Reshaping an antibody against a bacterial deaminase

The target is 2-iminobutanoate/2-iminopropanoate deaminase from Alphaproteobacteria: MLIRRNPETVAAPPNGRYSHSVETPENSRWLHIAGQVGIKPDGTIPNTIEEQDDQVWKNTMLVLENAGFGPDDIVKMTIYSTDPNCIDSHMENRKKYLNEGKMPATTWLNISSLATPALLIEMEAVAAKKV

The starting antibody Fv, with heavy (HC) and light (LC) chains each numbered sequentially: VH: QVQLQQSDAELVKPGASVKISCKASGYTFTEYAMHWAKQKPEQGLEWIGYIFPDNGYTKYNEKFKGKATLTADKSSSTAYMQLNSLTSEDSAVYFCKRVPPDHWGQGTTLTVSS VL: DIQMTQSPASLSVSVGETVTITCRASENIDDDLAWYQQKQGKSPQLLVYAASKLADGVPSRFSGSGSGTQYSLKINSLQSEDFGSYYCQHNEELPLTFGGGTRLEIK

Folding the sequences together gives this model.
Amino acid sequence: MLIRRNPETVAAPPNGRYSHSVETPENSRWLHIAGQVGIKPDGTIPNTIEEQDDQVWKNTMLVLENAGFGPDDIVKMTIYSTDPNCIDSHMENRKKYLNEGKMPATTWLNISSLATPALLIEMEAVAAKKV
Amino acid sequence: QVQLQQSDAELVKPGASVKISCKASGYTFTEYAMHWAKQKPEQGLEWIGYIFPDNGYTKYNEKFKGKATLTADKSSSTAYMQLNSLTSEDSAVYFCKRVPPDHWGQGTTLTVSS
Amino acid sequence: DIQMTQSPASLSVSVGETVTITCRASENIDDDLAWYQQKQGKSPQLLVYAASKLADGVPSRFSGSGSGTQYSLKINSLQSEDFGSYYCQHNEELPLTFGGGTRLEIK
């Protein structure tokens, strides 16, 4: 079972939207998830960051499921965005995919571009569960 | 103007193979996925798969693996679908489609008749 | 695979009537749904994408709605050029399945 901590000596994550740390149990198996981008099943990239964000989550969940992991097993996420104004919408959208009280450690970065200009958001993750 | 020109109707015997072409113009061929769909008379549409012409990456509906092979020729801006081991169940109109936005070819009628 | 159940299979209506066609998915498709119109002897044409967004050039008498597993295409004040077949298709996962279609005929 993952141990999530928000020490009182550090300012609390706004609205509990992430954990300051996530500790894994001994004898864990690990899944390193490559950055997922907002490419839909038909091979297209939606025009809005909101649509791409939702697709990034769907793709991440499919990668987890394929390996026998679930959303509660996510330890750390790093999100790369070309739109500095979308962090609140992303943090709200993650509640659709993650369980309350089980938020991963999270880093948000505003960057100038991703692999191509059409891509607006990318998310990489690390998951772990007890063997 | 985006245009997808498909090859002419085909009449073939069971057991044969056919290669349907879809020639693209009015856009950069390598930047868009090319989809293929099947429509039997009086029936609905079935998605066959797509190819991304830049690198030849394909995805197939499992129903059509082994039946259909998708290829693309960047130099002629033409996508191809080869159908193998034809039976009467393969008689249909076949469409190519660029996405996004959707632009459809005019369709190619395939008739498999003994 | 996600199954798309489209109803009705056919419908006889008069010009000027309002028509609603429904599409039910076997699992949540999260608004990843398109509607196509196919006139007799023609290629399909996109009407609606993302469940509710009209494609460019589509008349405002067409509208899409729904969420989750239940979606609808509505045609207000049917015109003579609207006769033909209508299909939904999801884009939630591969394979990209179509509904069985709705044939819209003049009464």

Every structure and binding outcome here is a computational prediction, and none comes from an assay.

Is LC N91->S likely to hurt the interaction with the target?

Result: Yes, the predicted damage is large. LC N91, in CDR-L3, rests against K40 and D42 in a target loop and hydrogen-bonds to D42, including its backbone. With serine, the model finds no reliable way to place the antibody. Serine is polar too, but it is shorter and lacks the amide, so it probably cannot make the same bonds. The starting sequence remains the working design.

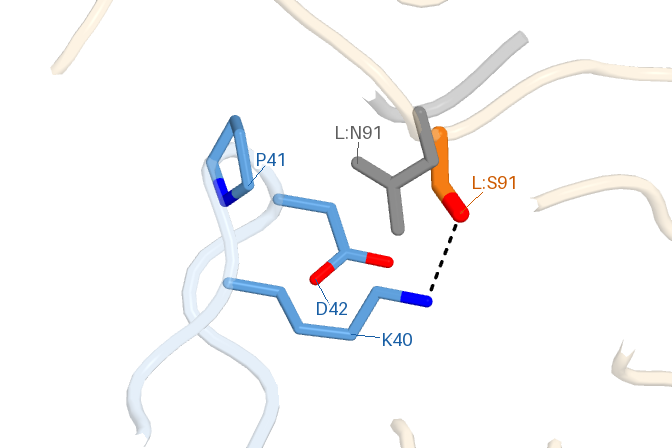
LC N91->S beside target K40, P41 and D42, with the old side chain in gray, the new one in orange and target residues in blue. The close-ups each come from a single predicted structure, whose polar contacts are dashed; some don't hold up in repeat predictions, and the text doesn't count them.

How does the LC L96->D mutant bind compared with the working design?

Result: It is predicted to bind far more weakly. LC L96, also in CDR-L3, lies against target P41 and D42, and the mutant has no trustworthy bound structure. Aspartate removes a hydrophobic surface and would put a negative charge beside the target's own aspartate, both plausible costs. Leucine stays.

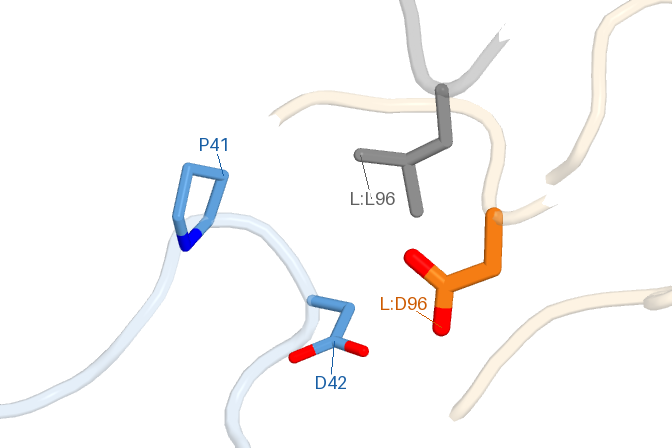
LC L96->D beside target P41 and D42.

Do LC I29->S and LC N91->W together tend to improve or spoil binding?

Result: They spoil it badly in the prediction. LC I29, in CDR-L1, only grazes target K58, whereas LC N91 is bonded to target D42. The double mutant cannot be placed with confidence. Tryptophan may be too bulky for the asparagine's spot, though losing the isoleucine could also unsettle CDR-L1. Neither substitution is kept.

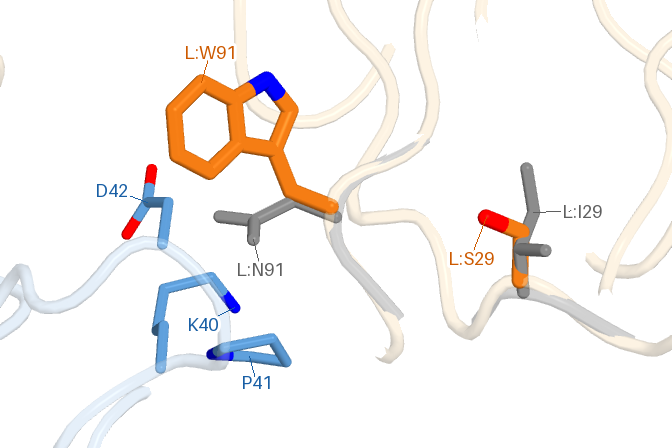
LC N91->W and LC I29->S, laid onto the earlier design's pose, with target K40, P41 and D42.

Would HC Y50->G leave the antibody binding any differently?

Result: Yes, far more weakly, according to the model. HC Y50, in CDR-H2, presses against target D42, and without it no convincing complex emerges. Glycine has no side chain, so it likely leaves a gap where the ring sat and may loosen the antibody's backbone as well. Tyrosine stays.

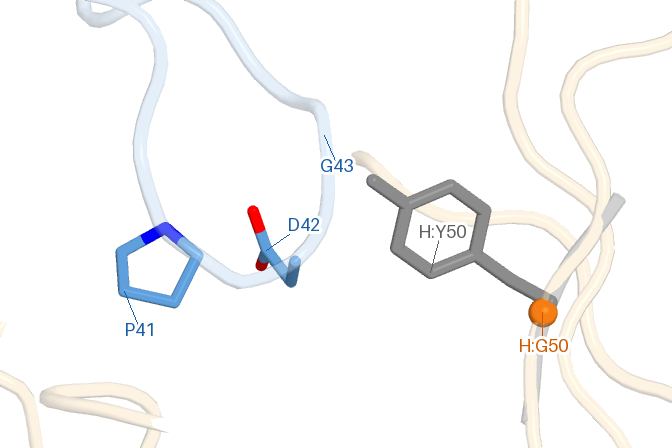
HC Y50->G, laid onto the earlier design's pose, with target P41, D42 and G43.

Before LC L96->Q goes on the order sheet, does it hurt binding?

Result: Yes, predicted binding suffers greatly, and again the bound arrangement is uncertain. Glutamine is uncharged, so repulsion from target D42 cannot be the whole story at this position. What it shares with aspartate is polarity, which suggests that the spot beside target P41 and D42 needs leucine's nonpolar shape. The working design is unchanged.

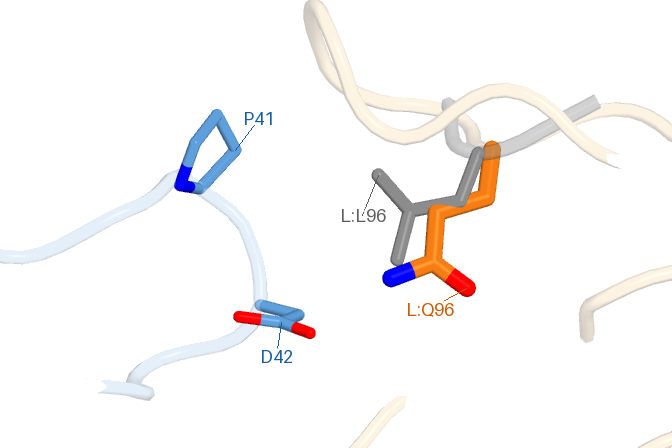
LC L96->Q beside target P41 and D42.

Are LC E92->R and LC E93->K likely to hurt the interaction?

Result: No, they should help a great deal. In CDR-L3, LC E92 forms a salt bridge with K58 on a target helix, and LC E93 only brushes target P41. Arginine gives up the bridge but still lies against K58, while lysine reaches target L62. Elsewhere, HC F52 meets target G43, and the backbone of LC D30 gains a hydrogen bond to target K58.

Both new side chains have long hydrocarbon stems suited to such packing, and replacing two acids may also suit a helix that carries E65. The credit cannot be divided between them here. This mutant becomes the working design.

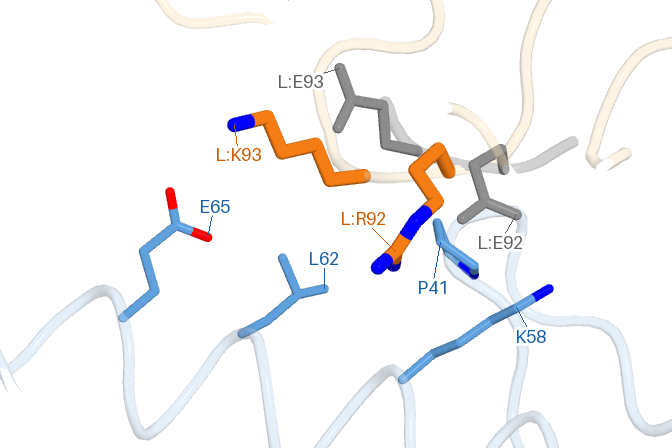
LC E92->R and LC E93->K with target P41, K58, L62 and E65.

How does a mutant with HC A33->I and LC D32->E compare with the working design?

Result: It is predicted to bind more tightly. In CDR-H1, HC A33 hardly reaches target D42, while the larger isoleucine sits against target G43. HC Y50 now contacts G43 too, and HC F52 no longer does. In CDR-L1, LC E32 keeps the aspartate's salt bridges to target K40 and K58 and adds packing against K58, although it comes near the like-charged target D54. Extra reach plausibly fills space at both sites, but either substitution could be responsible. Both are carried forward.

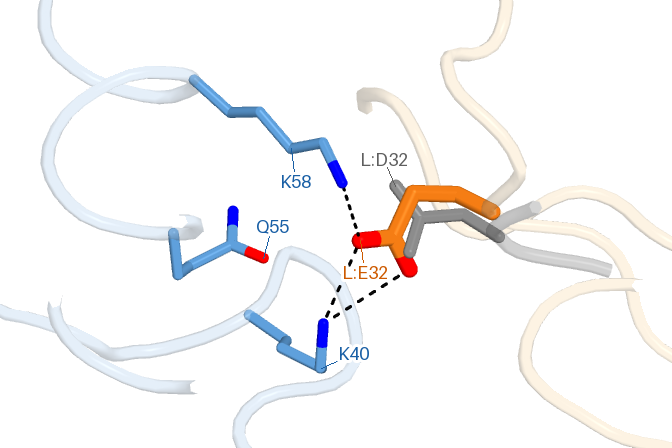
LC D32->E with target K40, Q55 and K58.

Does combining HC P100->Q with LC N91->R tend to improve or spoil binding?

Result: It is expected to spoil it severely. In CDR-H3, HC Q100 keeps the proline's contact with target T44 and adds a hydrogen bond to the backbone of target I45. LC E32 also escapes target D54. However, LC R91 loses the asparagine's hydrogen bonds and only skims target P41 and D42. That loss is the likelier cause, though removing proline may also make CDR-H3 floppier. An opposite charge does not appear to be enough for D42. Both substitutions are dropped.

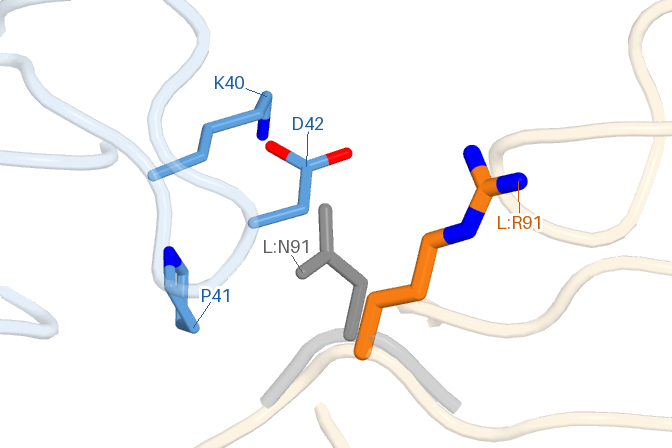
LC N91->R beside target K40, P41 and D42.

Would HC P100->V with LC N91->Y bind any differently from the working design?

Result: Yes, far more weakly in the prediction. The original residues contact target T44 and D42 respectively, and the mutant yields no dependable complex. Valine lacks proline's rigid ring, and tyrosine is much larger than asparagine and has no amide. The outcome fits a need for asparagine at LC 91, but valine's share is unknown. Neither is kept.

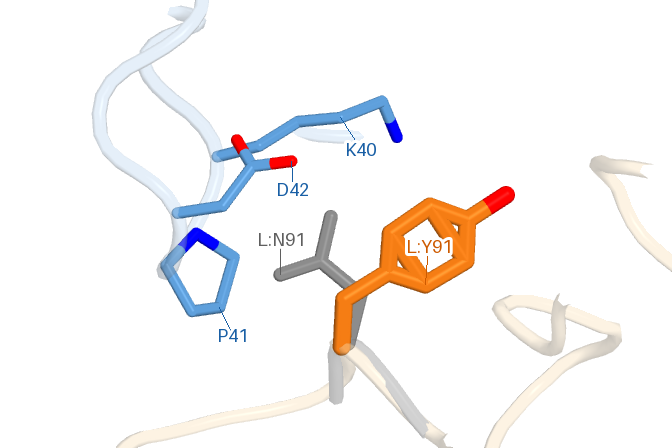
LC N91->Y, laid onto the earlier design's pose, with target K40, P41 and D42.

Before ordering LC K93->R, should we expect it to hurt binding?

Result: Yes, predicted binding suffers. Both residues are positive and both rest against target L62, so the contacts do not explain the difference. Charge alone is evidently not what decides it, and lysine stays.

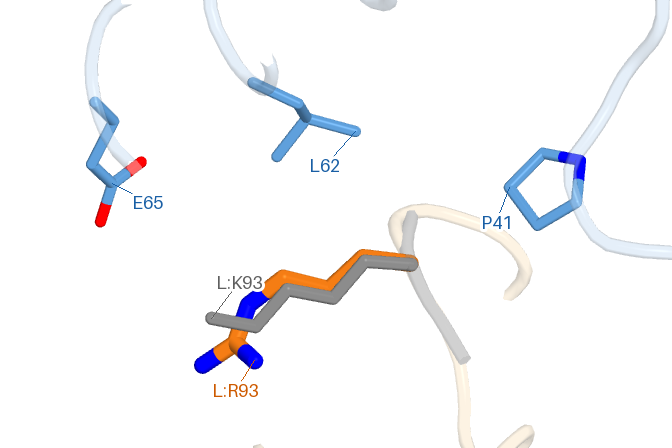
LC K93->R with target P41, L62 and E65.

Are HC N55->D and LC R92->E likely to hurt the interaction?

Result: Yes, they likely do. HC 55, in CDR-H2, makes no lasting target contact with either residue. Glutamate at LC 92 restores the salt bridge to target K58, LC N91 picks up target P41, and LC E32 is no longer close to target D54. Yet K58 loses its hydrogen bond to the LC D30 backbone and its packing with LC E32. The fit around K58 may matter more than the extra bridge, although the HC substitution also adds negative charge and cannot be excluded. The working design stands.

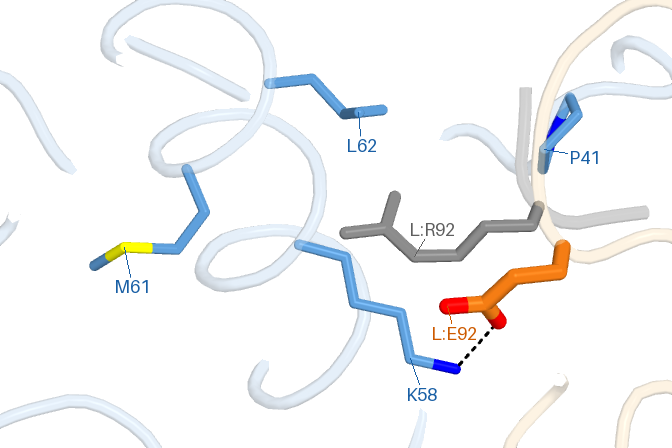
LC R92->E with target P41, K58, M61 and L62.

How does the HC V99->I mutant bind compared with the working design?

Result: It is predicted to bind about equally well. HC V99, in CDR-H3, sits against target T44, and isoleucine keeps that contact while also reaching target D42. There seems to be room for another carbon but little reward for it. Valine is retained.

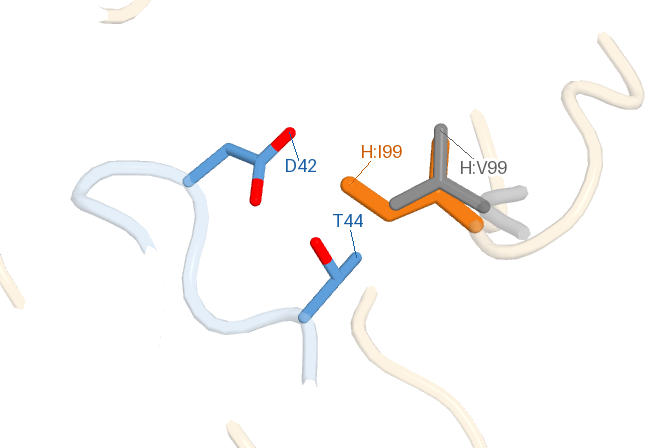
HC V99->I with target D42 and T44.

Does LC D30->L tend to improve or spoil binding?

Result: It improves predicted binding. In the working design, LC D30 in CDR-L1 lies against target K58 and hydrogen-bonds to it through the backbone, and leucine preserves both interactions. LC R92 gains a hydrogen bond to the K58 backbone, and LC E32 is no longer close to target D54. Leucine probably suits the hydrocarbon stem of K58, and it removes an acid from an acid-rich loop. The substitution joins the working design.

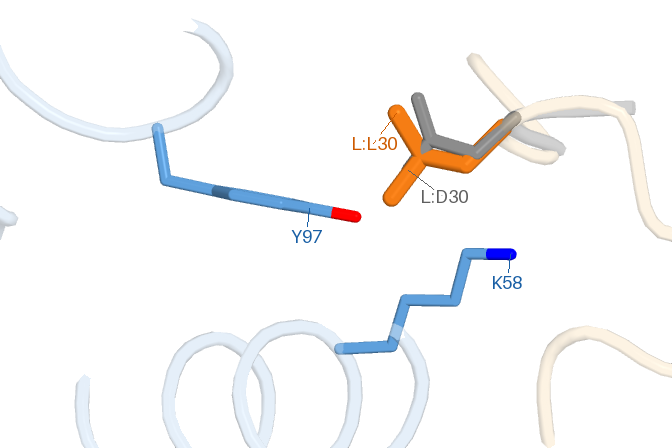
LC D30->L with target K58 and Y97.

Would LC E27->S with LC N91->I leave the antibody binding any differently?

Result: Yes, more weakly, the model predicts. Serine in CDR-L1 removes the like-charge pairing of LC E27 with target E65 and makes no stable contact of its own. The isoleucine side chain cannot hydrogen-bond, and it only grazes target K40, P41 and D42. LC K53, in CDR-L2, also loses its salt bridge to target E51. The lost bonds probably outweigh any relief from repulsion, though the serine is never tested alone. Neither is kept.

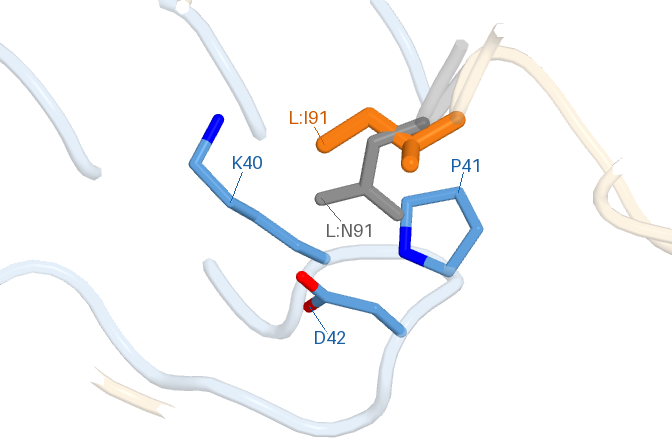
LC N91->I beside target K40, P41 and D42.

The best design overall carries HC A33->I together with LC D30->L, D32->E, E92->R and E93->K. It is predicted to bind far better than the start, with a confidently modelled interface.

Its sequence is: VH: QVQLQQSDAELVKPGASVKISCKASGYTFTEYIMHWAKQKPEQGLEWIGYIFPDNGYTKYNEKFKGKATLTADKSSSTAYMQLNSLTSEDSAVYFCKRVPPDHWGQGTTLTVSS VL: DIQMTQSPASLSVSVGETVTITCRASENILDELAWYQQKQGKSPQLLVYAASKLADGVPSRFSGSGSGTQYSLKINSLQSEDFGSYYCQHNRKLPLTFGGGTRLEIK

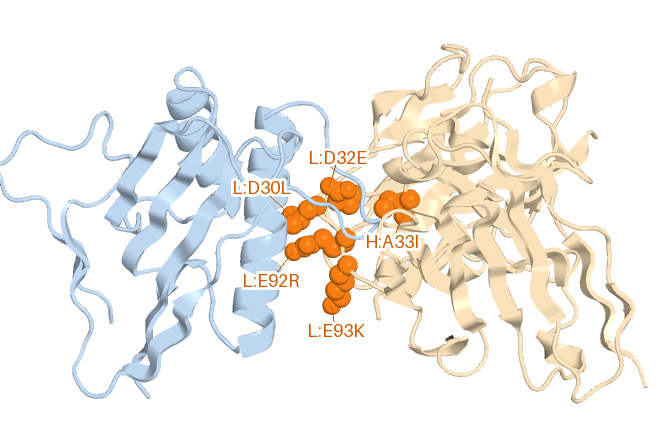
The whole final complex, with the target in pale blue, the antibody in pale orange and side chains that differ from the start as orange spheres.

The predictions favor a close grip on the target loop from K40 to T44. Target D42 is central, with hydrogen bonds from LC N91 and HC H35, and packing from the HC Y50 ring and nonpolar LC L96. Every mutant that replaces LC N91 fares worse, though only serine is tried alone. Hydrophobic side chains cover the rest of the loop: LC L94 at P41, HC I33 at G43, and HC V99 (or isoleucine) and P100 at T44.

On the target helix, the favored arrangement surrounds K58 with an acid at LC 32 that also bridges to K40, a leucine at LC 30 and an arginine at LC 92. Lysine at LC 93 covers target L62, and LC K53 pairs with target E51. The predictions argue against polar residues at LC 96, glycine at HC 50, arginine at LC 93 and crowding more acids around K58 simply because it is positive.